# Nanobody design against UPF0102 protein A2278_06070

The target is the bacterial UPF0102 protein A2278_06070.

Target sequence: MPDTRGVGGLGEKIASDFLKKSGYRVIEKNFRSRYGEIDIIALDGQDIVFVEVKLRNNLSFGSGREAVSPAKQLRIIKSAVDYIKKKSLEGRNVRFDVIEVCGRRDTVEHIKSAFGSSRLYTL

Starting nanobody, numbered sequentially along the chain: QVQLQESGGGLVQPGGSLRLSCAASGRTSDDYDMSWFRQAPGKEREFVAVAILGIPLTFYADSVQGRFTVSRDDAKNTVYLQMNSLKPEDTAVYYCAILEQIGWNLIIVYWGQGTQVTVSS

Here is the predicted structure of the unmutated complex.
């Protein structure tokens, strides 16, 4: 059972610090649901941002940008829905971001709306 | 065990519309958050849309937002994807998917067989 708990903590800390410096408010880390785990949950103004953190190896030459698998995307989406229901956040816009972390340089690539977003209507 | 049946694909001109359907059967749970993915030739399968059961929440890939609408018929256990303003870039096999939790923390994603959408002049 391969479970790296996201990126082993260091990548998650780098990503969290990057988000805070970028004006996001990190509100939760390592949220667990029955479908899986969400690495970081943050606010970008009024938007709720669910973030998957990926660690690129130190020689990013050959790794390129590795997409989150469709199965993983579904697990993240269903976990996000559980979070939204638990925190009564149904009235907010939502998106799913990826942050790729290169451990060698503490550099990041932030891919906004990597596999989706939503605008919720208030009625 | 979940069974998924997609329908509604076909050939359409740019700017045209199609409506896809996906019917689910065999689930013992009421938790049917049905998703749409697509795979163009030579490309990886990518997320398109999902309708969430029980709340008015839908998610769309940025490339389809504003043009595609996902909706649900609870009586038929069916989700629809209304595709408007179709572009050649939308040409792909469209797949329905459901994530199911089975017992001992086993999580399985079930895929339909796909339906071809071709947007061509």

All structures and binding outcomes here are computed predictions, not assay measurements.

## CDR1 and CDR2 along the target helix

Round 1. What is the expected outcome of the binder replacements p.Asp33Asn/p.Thr58Ala? In CDR1, Asp33 forms a salt bridge with target Lys78; in CDR2, the Thr58 backbone hydrogen-bonds to target Ser118.

Result: Likely much impaired relative to the starting design, with no reliable pose. Losing the charge opposite Lys78 is the likelier cause, since a backbone bond needs no particular side chain.

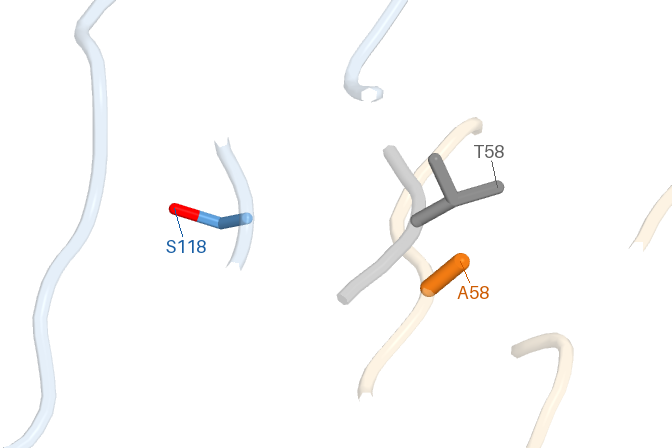
p.Thr58Ala beside Ser118, with the old side chain gray, the new one orange and target residues blue. These views use one predicted model apiece and draw its polar contacts as dashes; the discussion ignores those that don't recur across predictions.

Round 2. Does p.Ile55Asp/p.Phe59His improve binding? In CDR2, Ile55 rests against target Lys85, while Phe59 nestles among target Ile77, Val81, Val94, Phe96, Ser117 and Ser118.

Result: No, a large predicted regression, without a dependable pose. Both replacements add polarity, and histidine probably suits the largely hydrophobic pocket poorly.

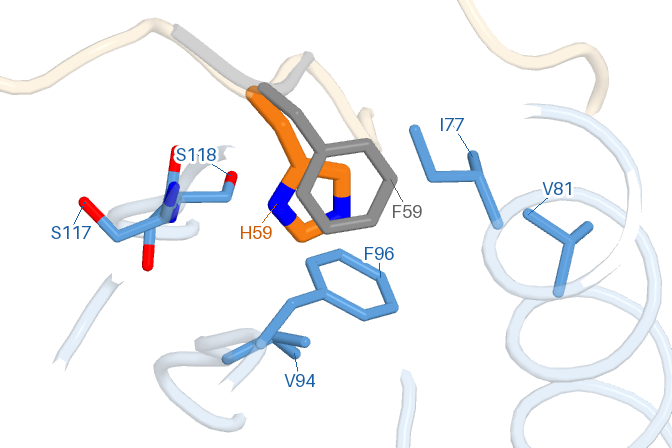
p.Phe59His, overlaid on the earlier pose, with target Ile77, Val81, Val94 and Phe96.

Round 3. Weaker or stronger: the binder with p.Ile55Thr/p.Phe59Trp? Again, Ile55 meets target Lys85 and Phe59 fills the pocket.

Result: Predicted to be much weaker, with uncertain placement. Tryptophan may be too bulky for the pocket, or threonine may offer too little nonpolar surface.

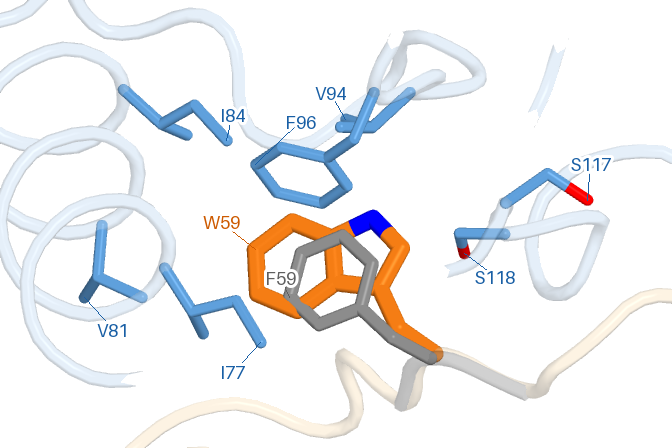
p.Phe59Trp with target Ile77, Val81, Ile84, Val94 and Phe96.

Round 4. How should p.Asp31Tyr/p.Pro56Val compare with the running best? CDR1 Asp31 pairs with target Arg34; CDR2 Pro56 has no lasting contact.

Result: Likely much impaired, and no convincing pose emerges. Tyrosine cannot keep the salt bridge, and valine may alter the loop's turn.

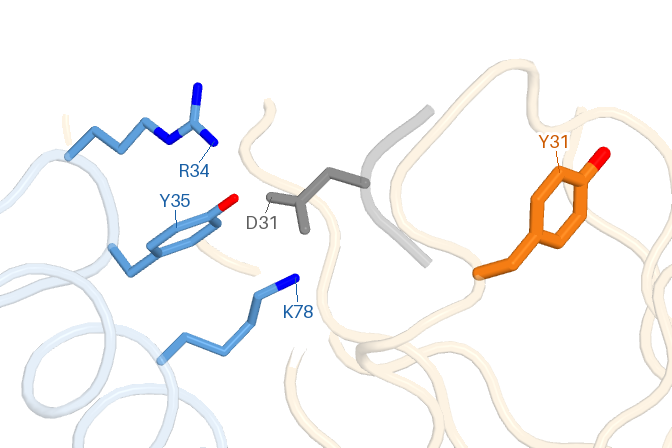
p.Asp31Tyr, overlaid on the earlier pose, with target Arg34, Tyr35 and Lys78.

Round 5. Is p.Pro56Ile/p.Phe59Trp/p.Ala97Met/p.Gln101Trp an improvement? Pro56 lies clear of the target and Phe59 occupies the pocket. In CDR3, Ala97 grazes target Leu74 and Gln101 leans on target Arg34.

Result: No, a large computed regression, with docking unresolved. Every replacement adds bulk, so crowding is plausible, though its source is unclear.

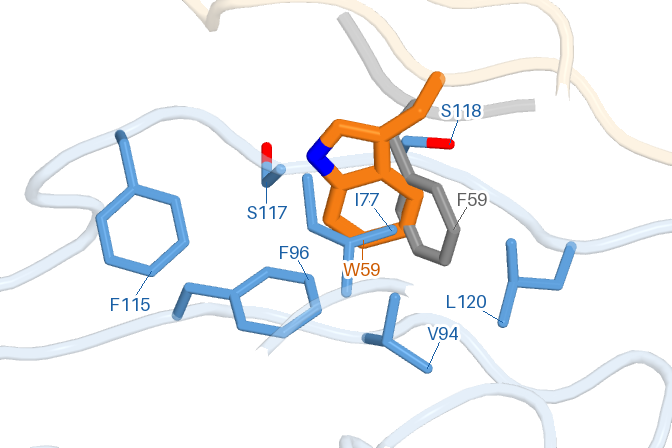
p.Phe59Trp with target Ile77, Val94, Phe96, Phe115 and Leu120.

Round 6. Weaker or stronger: p.Asp33Ser/p.Ile52Val/p.Leu53Phe/p.Phe59Gln? Asp33 pairs with target Lys78 and Phe59 sits in the pocket. In CDR2, Ile52 contacts target Val81 and Leu53 brushes target Lys85.

Result: Modelled as much weaker, lacking a trustworthy pose. Losing a salt bridge and the pocket's aromatic ring together could explain it.

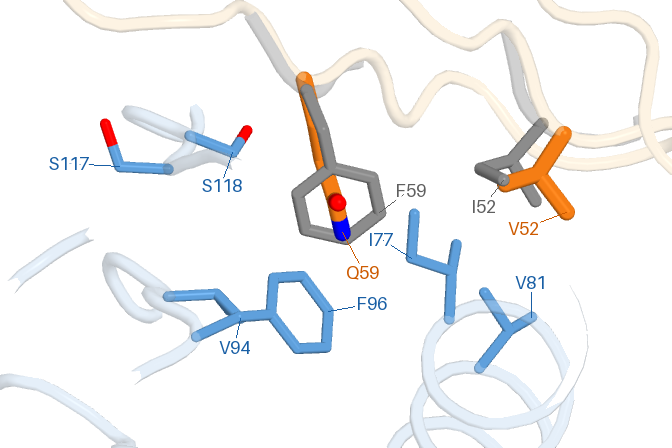
p.Phe59Gln/p.Ile52Val, overlaid on the earlier pose, with target Ile77, Val81, Val94 and Phe96.

Round 7. What outcome is expected for p.Ser35Ala/p.Leu53Tyr? CDR1 Ser35 only skims target Leu74, as Leu53 does target Lys85.

Result: Likely much impaired, with no settled pose. Such marginal contacts do not explain the loss. The starting design remains the running best.

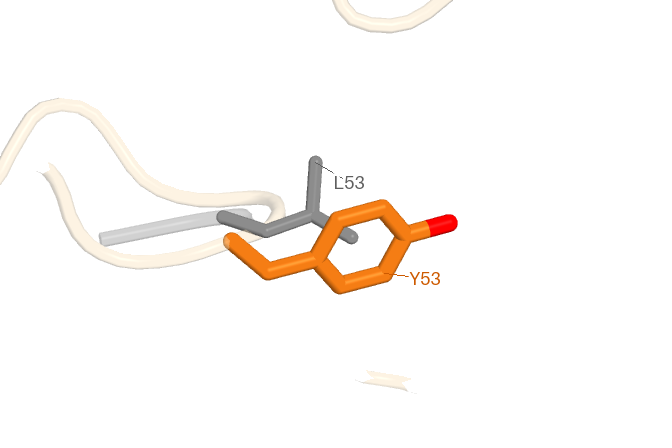
p.Leu53Tyr, overlaid on the earlier pose, with no target residue near enough to draw.

## The flanks near target Arg34 and Lys85

Round 8. Does p.Ile55Leu/p.Gln101Leu improve binding? Ile55 lies against target Lys85, and Gln101 against target Arg34.

Result: Yes, a large predicted improvement, and the new running best. The leucines keep the same partners, so the contacts alone do not explain the gain. One or both may fit better along the nonpolar stems of these basic side chains.

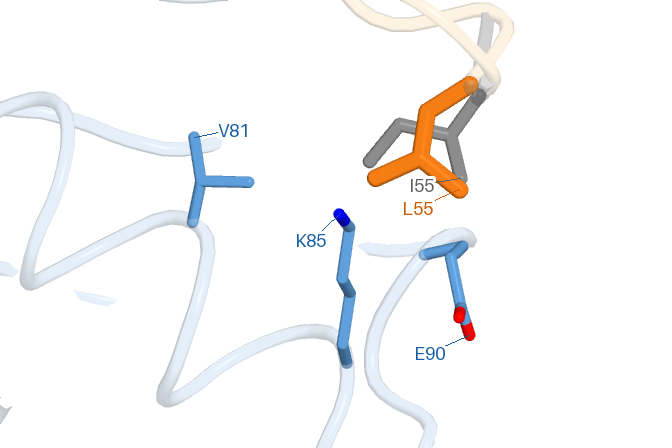
p.Ile55Leu with target Val81, Lys85 and Glu90.

Round 9. Weaker or stronger: p.Asp31Glu/p.Leu57Gly? In the running best, Asp31 pairs with target Arg34 and hydrogen-bonds to target Tyr35. CDR2 Leu57 lightly touches target Val81, Ile84 and Ser118.

Result: Expected to be much weaker. Glu31 keeps the salt bridge but loses the hydrogen bond, and Gly57 makes no lasting contact. Glutamate's extra length may misplace its carboxylate, or glycine may loosen CDR2.

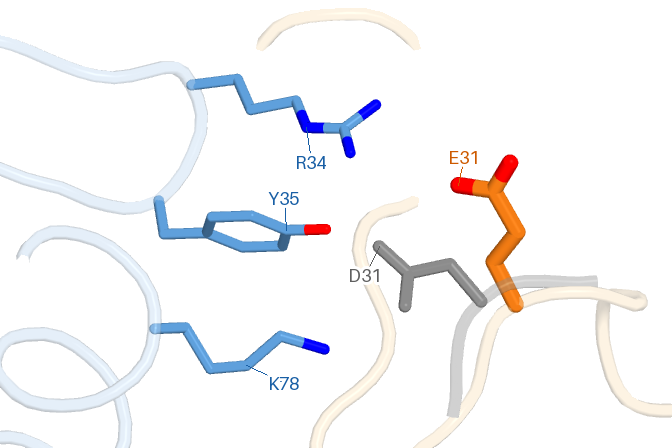
p.Asp31Glu with target Arg34, Tyr35 and Lys78.

Round 10. How should p.Gly54Leu/p.Leu57Arg/p.Asn105Asp/p.Ile107Asp compare with the running best? CDR2 Gly54 and CDR3 Asn105 have no stable partners, and Leu57 makes only glancing contacts. CDR3 Ile107 rests on target Tyr35 and Arg75.

Result: Likely improved, and all four replacements carry forward. Arg57 hydrogen-bonds to the backbone of target Glu90, Arg92 and Ser118, makes a further bond to Ser118, and lies against Ser118 and Leu120. Asp107 forms a salt bridge with target Arg75, the Leu54 backbone bonds to target Lys85, and Asp105 stays unengaged.

Binder Leu55 also gains target Val81 and Ile84, while binder Leu99 loses target Tyr35. The new polar pairings probably help, but no replacement is tested alone.

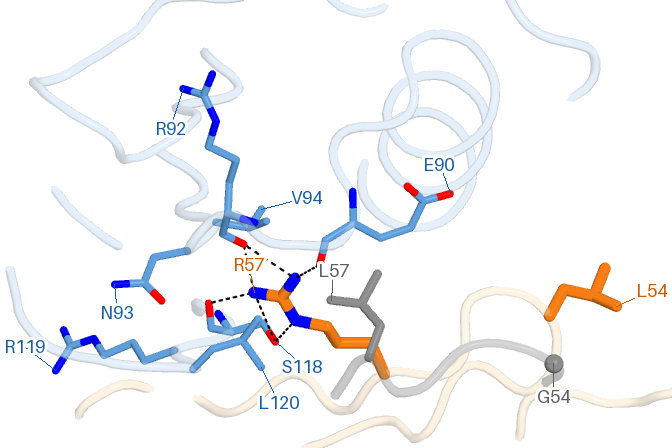
p.Leu57Arg/p.Gly54Leu with target Glu90, Arg92, Ser118 and Leu120.

## The pocket and CDR3

Round 11. Is p.Asp33Leu/p.Phe59Arg/p.Leu101Phe/p.Val109Phe an improvement? Asp33 pairs with target Lys78 and Phe59 fills the pocket. In CDR3, Leu101 now contacts target Tyr35, and Val109 meets target Ala71.

Result: No, a large predicted regression, with no credible pose. Removing a salt bridge while putting charge into a hydrophobic pocket is probably costly, whatever the new rings do.

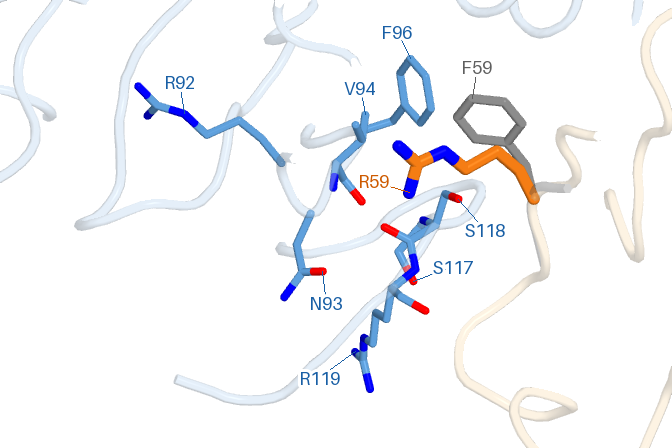
p.Phe59Arg, overlaid on the earlier pose, with target Arg92, Val94, Phe96 and Ser118.

Round 12. Weaker or stronger: p.Leu55Gly/p.Leu99Pro? Leu55 covers target Val81, Ile84 and Lys85; CDR3 Leu99 covers target Leu74 and Arg75.

Result: Computed to be much weaker, with placement uncertain. Both replacements take nonpolar surface away from the target helix, and proline may also distort CDR3.

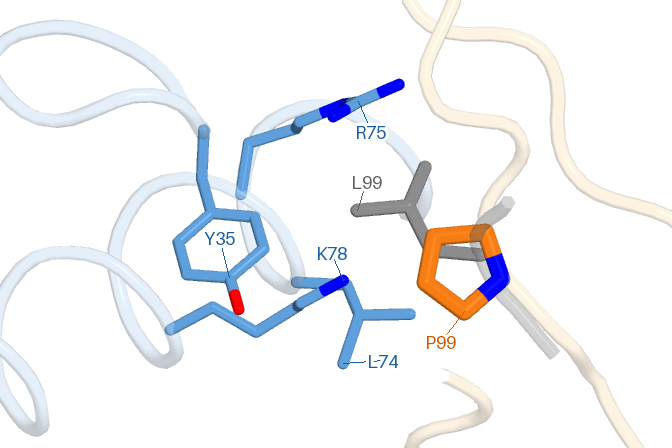
p.Leu99Pro with target Tyr35, Leu74, Arg75 and Lys78.

Round 13. What is expected of p.Ser35Val/p.Asp107Trp? Ser35 grazes target Leu74, and Asp107 pairs with target Arg75.

Result: Likely much impaired, without a reliable pose. Tryptophan forfeits the salt bridge, but the starting design docks with isoleucine here, so the ring's bulk or the change at Ser35 may also matter.

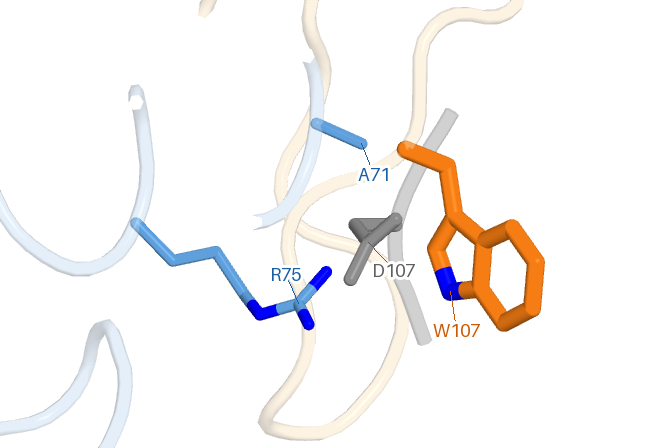
p.Asp107Trp with target Ala71 and Arg75.

## The CDR2 turn and the interface rim

Round 14. Does p.Pro56Gly/p.Thr58Lys improve binding? Pro56 has no lasting contact, and the Thr58 backbone bonds to target Ser118.

Result: Yes, a predicted improvement, and both replacements join the running best. Gly56 remains unengaged and Lys58 keeps the backbone bond. Binder Val50 and Ile52 gain target Ile77, and binder Leu54 gains target Val81 while losing its bond to Lys85. Framework Phe47 loses target Gly116. Glycine's flexibility may let CDR2 settle against the helix, although lysine could contribute.

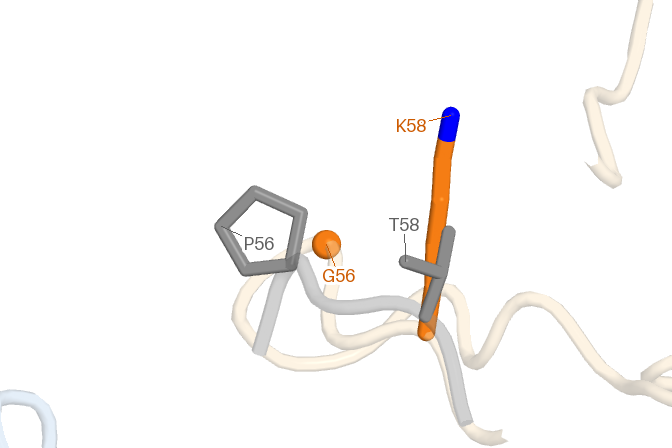
p.Thr58Lys/p.Pro56Gly, with no target residue near enough to draw.

Round 15. Weaker or stronger: p.Asp33Trp/p.Arg57Ser? Asp33 pairs with target Lys78, and Arg57 bonds to target Glu90, Arg92 and Ser118 while resting on Leu120.

Result: Predicted to be much weaker, with docking unresolved. Tryptophan lacks the charge and serine probably lacks the reach to maintain these pairings.

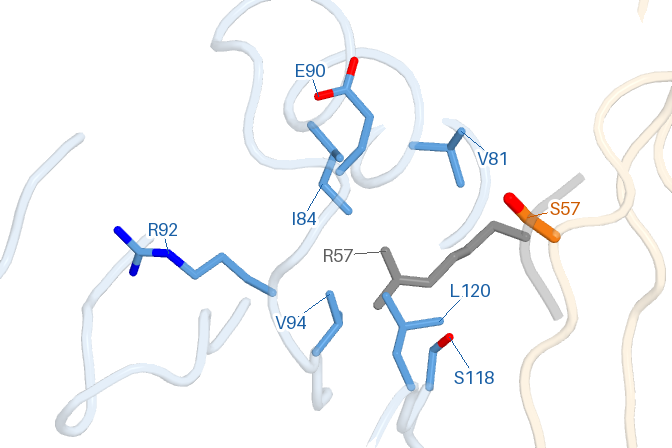
p.Arg57Ser, overlaid on the earlier pose, with target Glu90, Arg92, Ser118 and Leu120.

Round 16. How should p.Asp33Ser/p.Ser35Asp/p.Leu55Val/p.Phe59Trp compare with the running best? Asp33 pairs with target Lys78, Ser35 skims target Leu74, and Phe59 occupies the pocket. Leu55 spans target Val81, Ile84, Lys85 and Glu90.

Result: Likely much impaired, with no dependable pose. An acid at position 35 does not rescue the variant, which also shortens residue 55 and may overfill the pocket.

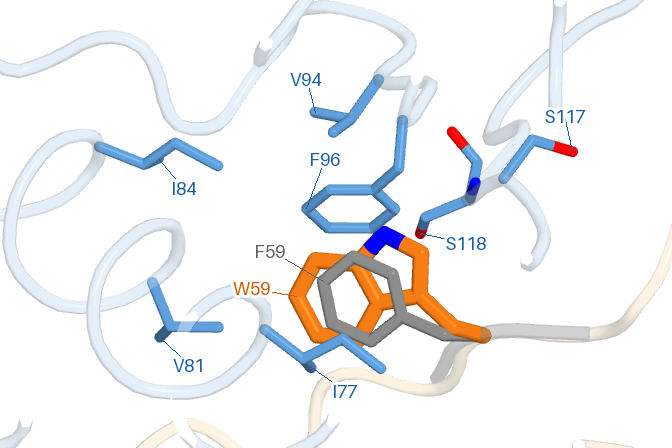
p.Phe59Trp, overlaid on the earlier pose, with target Ile77, Val81, Val94 and Phe96.

Round 17. Is p.Trp104Arg/p.Val109Ala an improvement? CDR3 Trp104 has no stable partner, and Val109 touches target Ala71.

Result: No; predicted binding is about the same, so the running best stands. Neither new residue holds a contact, suggesting that the packing on Ala71 contributes little.

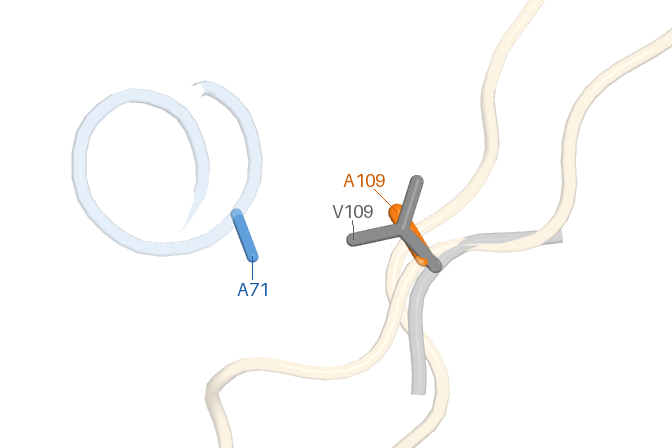
p.Val109Ala with target Ala71.

## What the target asks of a binder

The best design comes from round 14 and carries p.Gly54Leu/p.Ile55Leu/p.Pro56Gly/p.Leu57Arg/p.Thr58Lys/p.Gln101Leu/p.Asn105Asp/p.Ile107Asp. It is predicted to bind far better than the start, with a confidently modelled interface.

Its sequence: QVQLQESGGGLVQPGGSLRLSCAASGRTSDDYDMSWFRQAPGKEREFVAVAILLLGRKFYADSVQGRFTVSRDDAKNTVYLQMNSLKPEDTAVYYCAILELIGWDLDIVYWGQGTQVTVSS

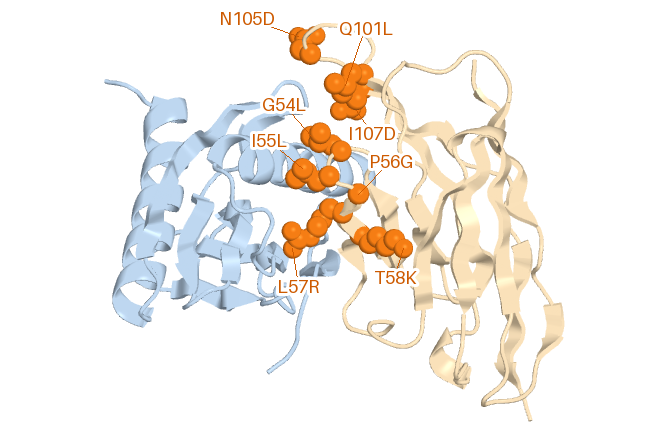
The whole complex, with the target pale blue, the binder pale orange and side chains that differ from the start as orange spheres.

Because replacements always come in groups, single-position preferences are inferences. The predictions favor a hydrophobic center, with binder Phe59 in the pocket lined by target Ile77, Val81, Val94 and Phe96. Binder Val50, Ile52, Leu54, Leu55 and Leu99 cover the target helix, and Leu101 meets target Tyr35. Framework Phe37, Phe47 and Trp111 extend this nonpolar face.

Around it, they favor binder aspartates at 31, 33 and 107, facing target Arg34, Lys78 and Arg75. Binder Arg57 supplies long-reaching hydrogen-bond donors, beside a flexible Gly56. The backbones of binder Lys58 and Tyr60 bond to target Ser118 and Ser117, and binder Asp62 pairs with target Arg119.

The predictions disfavor replacing binder Phe59 or Asp33, shortening residue 55 or 57, and putting aromatic rings at 53. Every variant altering Asp31, Ser35 or Leu99 also fares much worse, whereas p.Trp104Arg/p.Val109Ala at the rim appears tolerated.